A binder for this site on the TfoX N-terminal domain-containing protein from Pseudomonas had to handle two kinds of chemistry at once. The largely helical surface set nonpolar side chains, which favor burial, beside carboxylates, which are costly to take out of water without polar partners.

Target sequence: MSSSREYLTFILDQLEPLGHLSNKRMFGCTGIYLNGLMFALIDSDNSIYVKSDADSVALFDAAECHPFTYRSRGREVALSYWSVPHSAVDDRDELLFWARRGVEAAVRGSHKV

Starting antibody Fv: VH: QVQLQESGPGLVKPSETLSLTCTVSGFSDEDYFDHWVRQAPGKGLEWLGVIRNEGIRNYNTPFTSRLTISVDTSKNQFSLKLSSVTAADTAVYYCARAAARLRYHWGQGTLVTVSS VL: EIVLTQSPDFQSVTPKEKVTITCRASQSVSYSLHWYQQKPDQSPKLLIKHANQLMSGIPSRFSGSGSGTDFTLTINSLEAEDAATYYCQQGYGYPRTFGQGTKLEIK

This is the structural model for those sequences.
């Protein structure tokens, strides 16, 4: 893949069937939003992660995916985002499969106040 | 207990199609991925591919033109077909079901010999 | 394709010794590196997932470490039953790949 900006454009194009997407830079990563809800992120190595929750984490674990983590002030911090297999990037249907799991988790989280 | 059992012919002629079925019993989780792995005599493990019944498939690169993995959820089975086999395809074939965290379940393996 | 290279290919070991097996990935696999044990005529058995998470029922003498490209499996006091071939496997991407294997024998 090209630079991070070109990669982001590619991923947004692949995800276009989900609907109206936006993105925002955060802590060296880029968050991806659908209808104002963040459901995915892309890290500095061009790895894509999607939002997970208690209802979806077993699926990611069964696929041997891993949680997104980063270091903050000497501590490792884990977010509720799990990796998407790199092979999915080149298969729009597979990428949408994982992305929809992220959208579903984001929607569930927006209803649990 | 969860059990996976490979079944199919143990001898296949060159140029024909190798066909195996994995039957799963005692498994109740909804989230899993089904794999095929093989091991040629005296060699290491070789991952062949993965399937989930909603259309996720991924095949190891050398096999993309010859390999088909399919599922029959009503029978709790998944299958492998490898076309145009040669002696290099002689191996023990393992099926496996990867469930969340704690449960990787392997079949016992079945030797398939490709010979005239 | 992510290539995993194990070291050593073979090791003859005395019981009670500490054994170290390494796995090097051709690119970062983060923590998505798993260790399998395979005894003769048996299917592979998962020992450690995600580099360092010991599977239920596996003896505590087994441990794993590493992330990114360099990983280590350690057996801290080898027992006779540990004679087997050990494989690392990456779950970071497709295709899944295995290392070439490390055969341990008891002297």

Numbering is sequential along each chain; binder residues are marked VH or VL, and all others belong to the target. All structures and binding outcomes were computational estimates, and none was measured.

In the starting model, VH covered the target's Leu59, Phe97 and Trp98, VL lay against His66 and Pro85 to Ser87, and both chains met at Glu64. Each design was compared with its parent, the best design up to that point.

## Design 1: VL H50L

VL H50L reduced predicted binding. The histidine, in CDR-L2, had only grazed the target's Asp61, Glu64 and Cys65, and the leucine variant could not be placed reliably. A polar side chain may suit this acidic edge better, although such faint contacts left the cause uncertain.

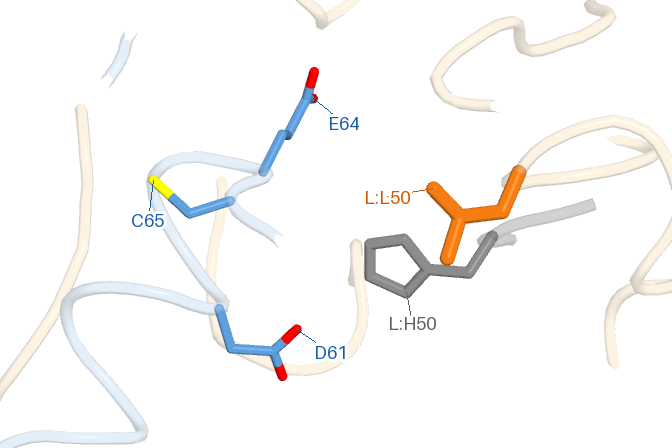
VL H50L near target Asp61, Glu64 and Cys65, with the old side chain gray, the new one orange and target residues blue. Only one of the repeated predictions is pictured each time, with dashes for its possible hydrogen bonds; a bond that most other predictions lack is treated as absent in the text.

## Design 2: VL Y92H

With VL Y92H, predicted binding was essentially unchanged. The CDR-L3 tyrosine had rested against the target's His66 and His86, whereas histidine kept only His86. The His66 contact therefore seemed dispensable, but the change offered no gain and was not kept.

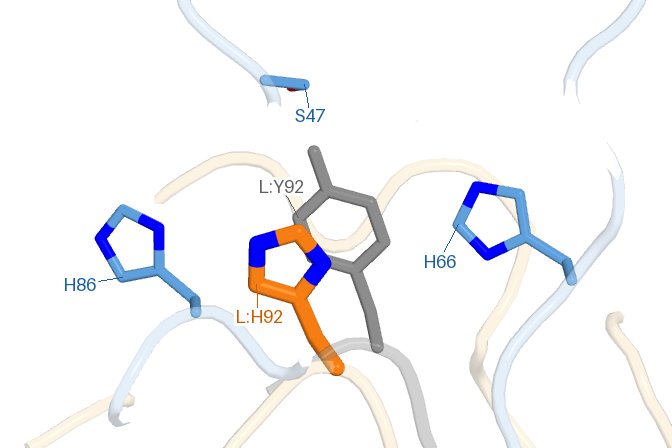
VL Y92H with target Ser47, His66 and His86.

## Design 3: VH R52Y

VH R52Y was predicted to be tolerated, without displacing the parent. The CDR-H2 arginine had lain against the target's Leu59; tyrosine instead met Phe97 and hydrogen-bonded to Glu94. Elsewhere, VH Asp31 lost contact with target Ala58, VL Tyr92 with His66, and VL Tyr94 with Pro85. Gains and losses may have cancelled.

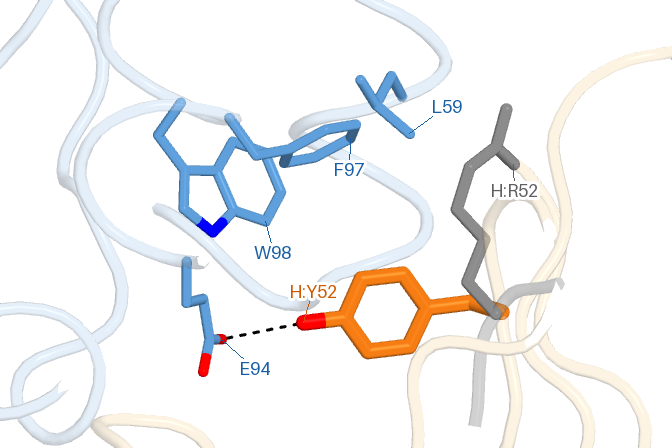
VH R52Y with target Leu59, Glu94, Phe97 and Trp98.

## Design 4: VL Q89N

VL Q89N left predicted binding about the same. The CDR-L3 glutamine had hydrogen-bonded to the target's Glu64, which asparagine, shorter by a methylene, scarcely reached. Other partners of that carboxylate, such as VL His34, may have made up the difference. Glutamine stayed.

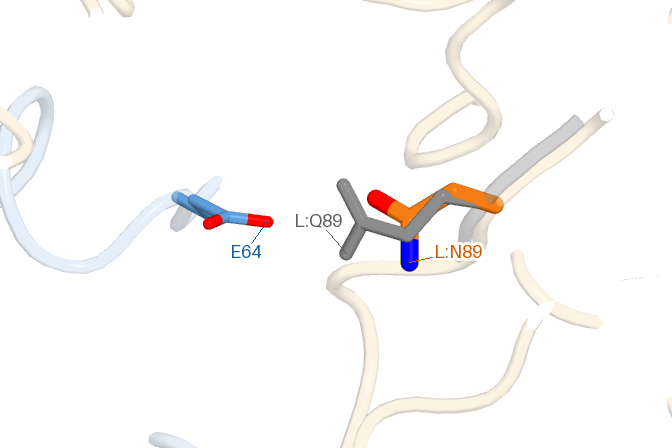
VL Q89N beside target Glu64.

## Design 5: VH R52Y/VL Y31N

The pair VH R52Y/VL Y31N was computed to be neutral and was set aside. VH Tyr52 contacted the target's Phe97 as well as Leu59, while VH Asp31 lost target Ala58. In CDR-L1, VL Tyr31 had brushed the target's Glu76, and asparagine found no consistent partner. The added aromatic contact brought no evident net benefit here.

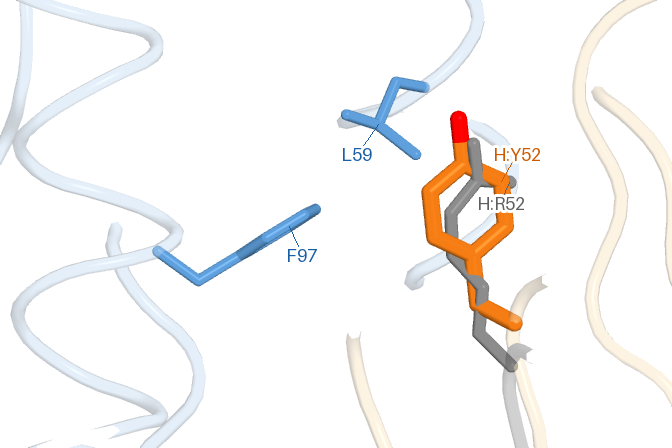
VH R52Y with target Leu59 and Phe97.

## Design 6: VH R101S/VL S30Y

Predicted binding was about unchanged by VH R101S/VL S30Y. In CDR-H3, serine preserved the arginine's backbone hydrogen bond to the target's Asp61 and added one through its side chain. VL Tyr30 settled against target His66, which the original serine had hardly reached. These extra contacts did not translate into an advantage, and the parent was retained.

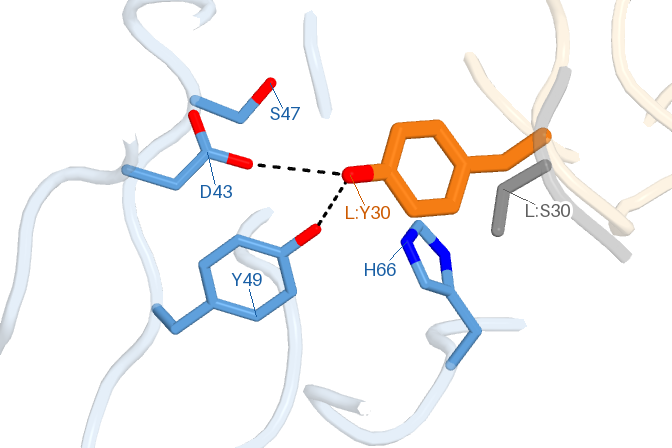
VL S30Y with target Asp43, Ser47, Tyr49 and His66.

## Design 7: VH F33Y/A100N

VH F33Y/A100N gave a much poorer predicted binder. VH Phe33, in CDR-H1, had nestled among the target's Leu59, Ala62, Ala63 and Trp98, while VH Ala100, in CDR-H3, had touched target Ala58. No dependable arrangement emerged for the variant. Both changes added size and polarity at nonpolar contacts, a plausible cost, but their effects could not be separated.

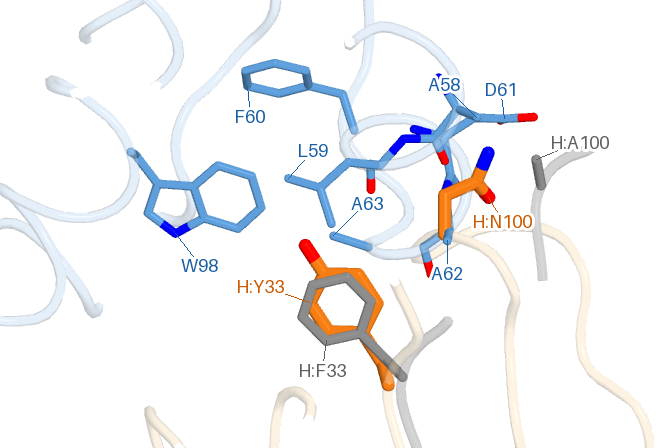
VH F33Y/A100N laid onto the parent's pose, with target Ala58, Leu59, Phe60, Asp61, Ala62, Ala63 and Trp98.

## Design 8: VL G91Q

VL G91Q was predicted to be severely damaging. The CDR-L3 glycine had made only marginal contact with the target's Glu64, and the glutamine complex was too uncertain to interpret. Glycine may have left necessary room beside that carboxylate, or allowed a loop conformation that glutamine disfavored.

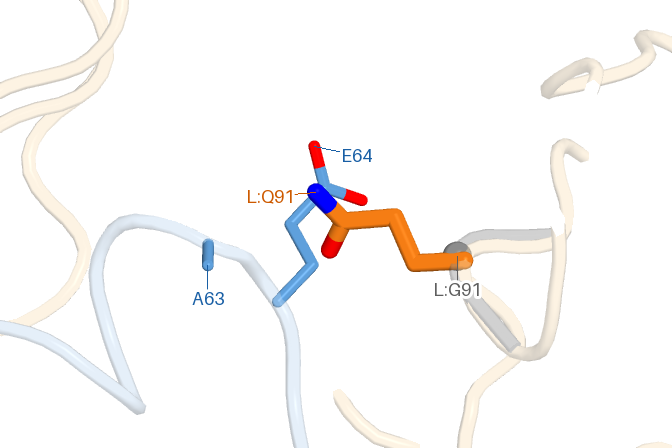
VL G91Q overlaid on the parent's pose, with target Ala63 and Glu64.

## Design 9: VH A100I/VL H34D

Combining VH A100I/VL H34D sharply reduced predicted binding. The alanine had sat against target Ala58, and the CDR-L1 histidine had hydrogen-bonded to Glu64; their replacements could not be located with confidence. Branched isoleucine may have crowded the helix, and aspartate may have repelled Glu64. Either or both could have been responsible.

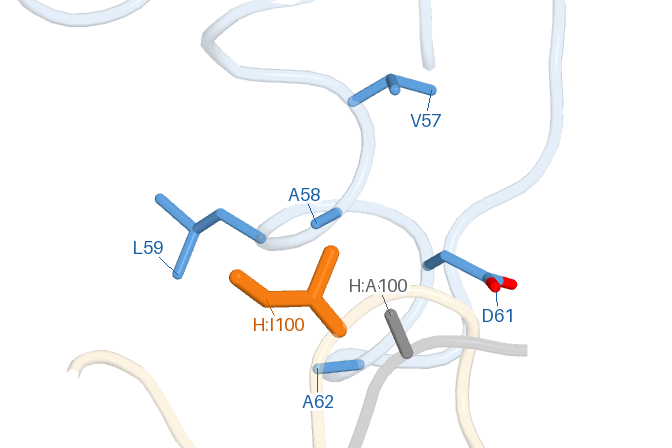
VH A100I laid onto the parent's pose, with target Val57, Ala58, Leu59, Asp61 and Ala62.

## Design 10: VL Y94L

VL Y94L was computed to be unfavorable. The CDR-L3 tyrosine had lain across the target's Pro85 and Ser87, and with leucine the binding geometry became uncertain. Aromatic faces often pair well with proline rings, so leucine may have supplied hydrophobicity without the appropriate shape.

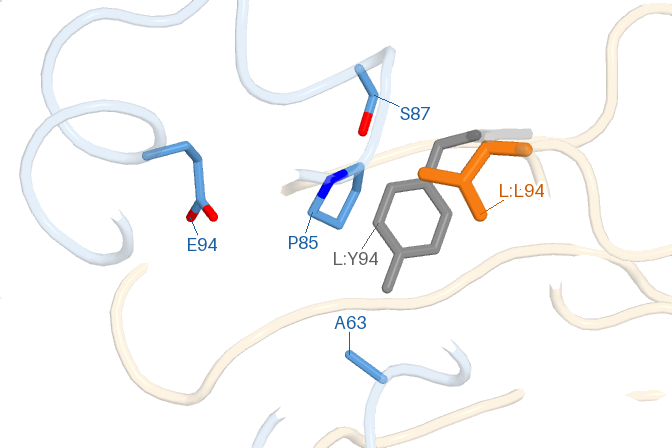
VL Y94L with target Ala63, Pro85, Ser87 and Glu94.

## Design 11: VH F33L

VH F33L was predicted to diminish binding greatly. Phenylalanine had spanned the target's Leu59, Ala62, Ala63 and Trp98, whereas leucine yielded no trustworthy complex. A smaller aliphatic group probably could not fill this space between helices. Design 7 was also consistent with a preference for phenylalanine, though its second change clouded the comparison.

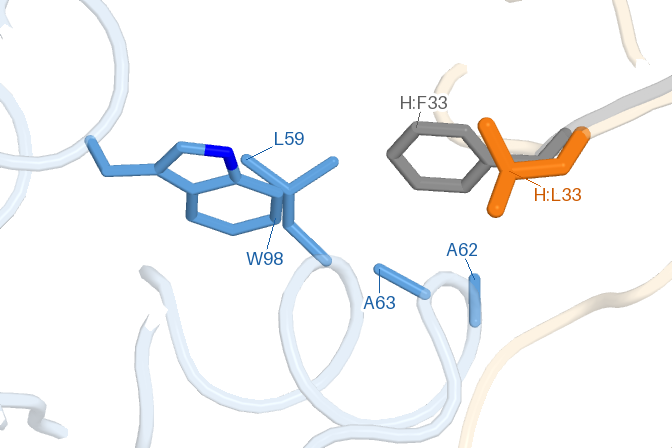
VH F33L with target Leu59, Ala62, Ala63 and Trp98.

## Design 12: VL Y31N/G93S

VL Y31N/G93S improved predicted binding and became the parent. VL Gly93, in CDR-L3, had skimmed the target's His86; serine hydrogen-bonded to the backbone of Ser87. VL position 31 exchanged a faint contact with target Glu76 for one with His66. Meanwhile, VL Tyr92 no longer leaned on His66, nor VL Tyr94 on Ser87. The new hydrogen bond was a plausible source of the gain, since VL Y31N had appeared in the neutral design 5, but neither change was tested alone.

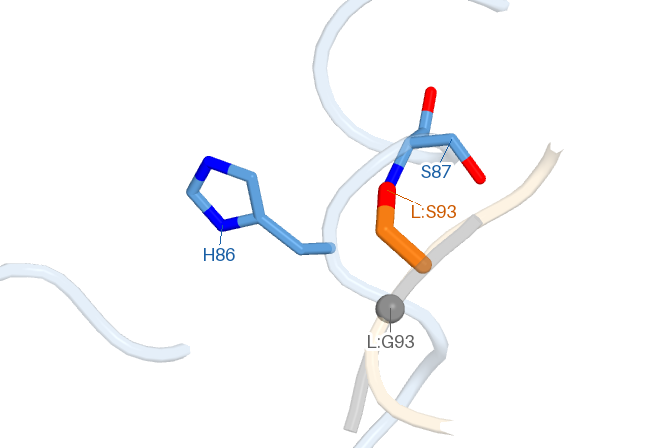
VL G93S with target His86 and Ser87.

## Design 13: VH D31Y

With VH D31Y, the Fv was a far poorer predicted binder than its new parent. The CDR-H1 aspartate had contacted the target's Ala58 and Leu59, and the tyrosine variant had no well-defined placement. Although those neighbors were nonpolar, there may have been too little room for a ring.

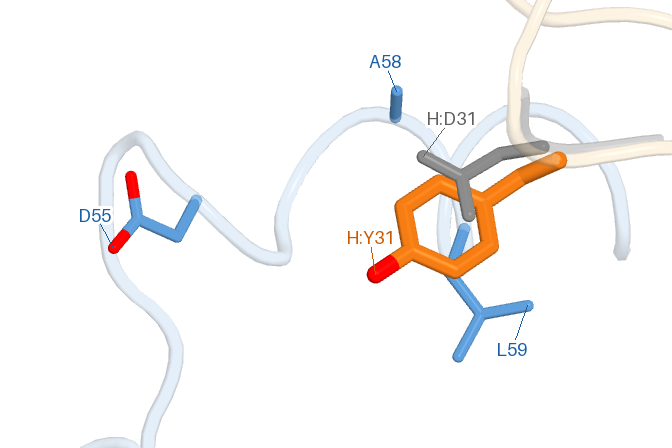
VH D31Y with target Asp55, Ala58 and Leu59.

## Design 14: VH R101G

Predicted binding was reduced by VH R101G. Arginine and glycine both made the backbone hydrogen bond to the target's Asp61, so the contacts did not explain the loss. Because serine had been tolerated in design 6, albeit with another change, extra loop flexibility seemed a likelier cause than the missing charge.

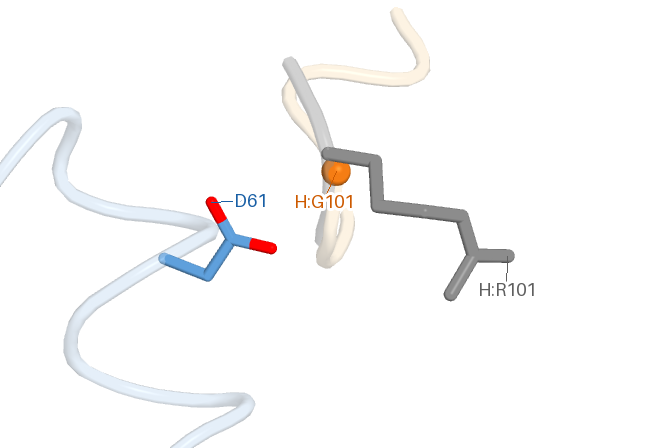
VH R101G beside target Asp61.

## Design 15: VH A100M

VH A100M was computed to be strongly unfavorable. In this parent, alanine fitted against the target's Ala58 and Asp61; with methionine, the complex could not be modelled reliably. This single change suggested a tight size limit against the helix, in keeping with the paired designs that had put asparagine or isoleucine here.

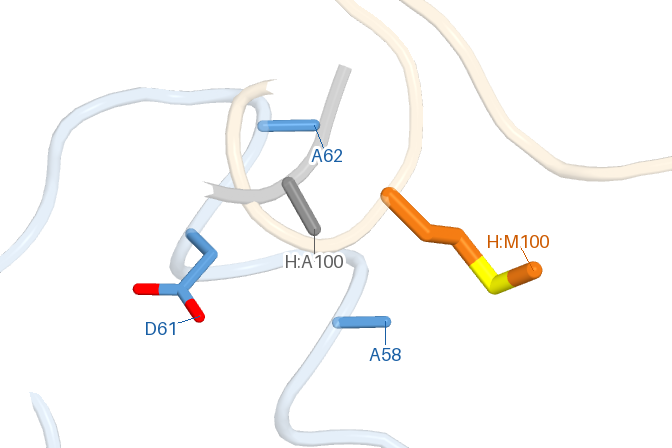
VH A100M with target Ala58, Asp61 and Ala62.

## Design 16: VH N58H

VH N58H was predicted to boost binding and was carried forward. The CDR-H2 asparagine, hydrogen-bonded to target Ser87 at the start, made only glancing contact with Glu94 in the parent. Histidine formed a hydrogen bond to Glu94, while VH Ile56 lost contact with it. The carboxylate thus traded a nonpolar neighbor for a polar partner, which probably suited it better.

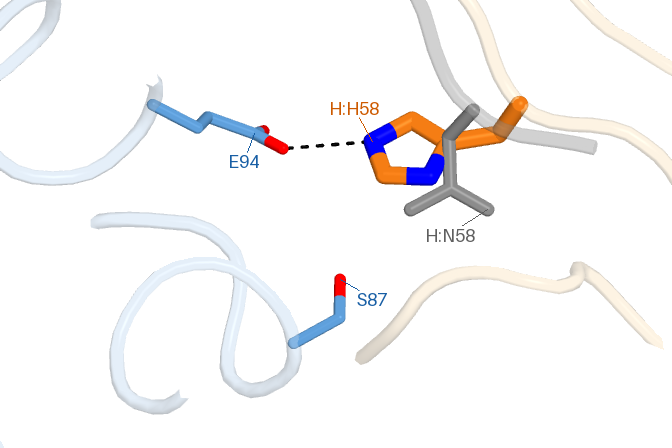
VH N58H with target Ser87 and Glu94.

## Design 17: VH R52Y

On the updated parent, VH R52Y was predicted to be advantageous and was kept. Tyrosine retained the arginine's contact with target Leu59 and added Phe97, while VH Asp31 lost target Ala58. The same shifts had occurred in design 5, so they alone did not explain why designs 3 and 5 had been neutral. The benefit apparently depended on context, perhaps because VH His58 now satisfied Glu94 or VL Ser93 steadied the interface.

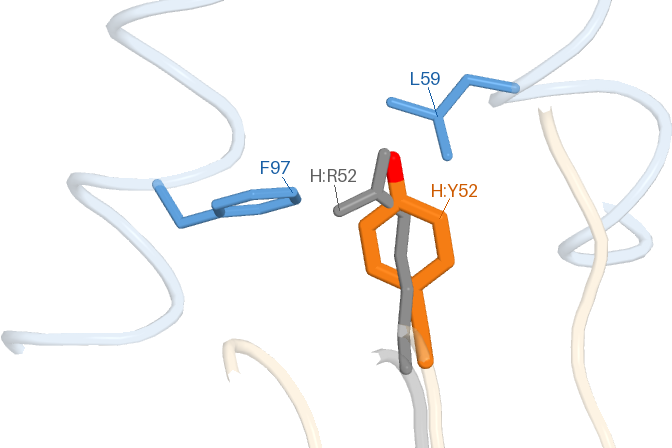
VH R52Y beside target Leu59 and Phe97.

## The resulting Fv

Design 17 was the best overall and a far better predicted binder than the start, with a confidently modelled interface. It carried VH R52Y/N58H and VL Y31N/G93S.

Final sequences: VH: QVQLQESGPGLVKPSETLSLTCTVSGFSDEDYFDHWVRQAPGKGLEWLGVIYNEGIRHYNTPFTSRLTISVDTSKNQFSLKLSSVTAADTAVYYCARAAARLRYHWGQGTLVTVSS VL: EIVLTQSPDFQSVTPKEKVTITCRASQSVSNSLHWYQQKPDQSPKLLIKHANQLMSGIPSRFSGSGSGTDFTLTINSLEAEDAATYYCQQGYSYPRTFGQGTKLEIK

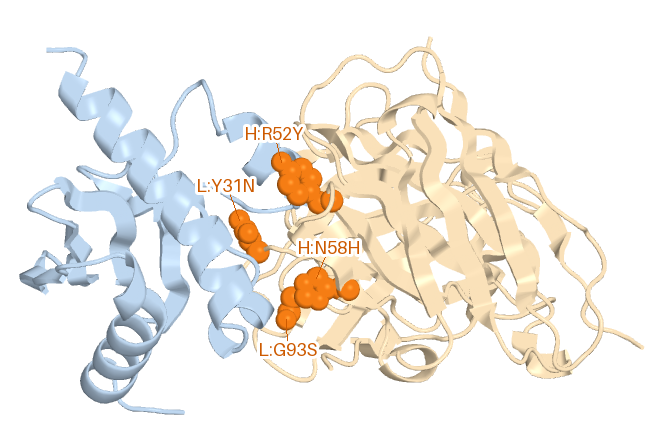
The whole final complex, with the target pale blue, the binder pale orange and side chains differing from the start as orange spheres.

## What this target wants from a binder

The predictions favored aromatic cover for the nonpolar helical patch: VH Phe33 against the target's Leu59, Ala62, Ala63 and Trp98, and, alongside the other retained changes, VH Tyr52 against Leu59 and Phe97. VH Ile56 completed that surface.

The target's carboxylates were best served by polar partners. VH His58 engaged Glu94, while Glu64 received hydrogen bonds from VH Tyr104, VL His34 and VL Gln89 and a salt bridge from VL Arg96, although shortening VL Gln89 was tolerated. Along target Pro85 to Ser87, the favored arrangement placed VL Tyr94 against the proline and the small, polar VL Ser93 at the backbone.

The predictions argued against added bulk at VH Ala100, VH Asp31 and VL Gly91, against leucine in place of VH Phe33, VL His50 or VL Tyr94, and against glycine at VH position 101. An acidic side chain facing target Glu64 also looked unwise, though that evidence came only from a paired change.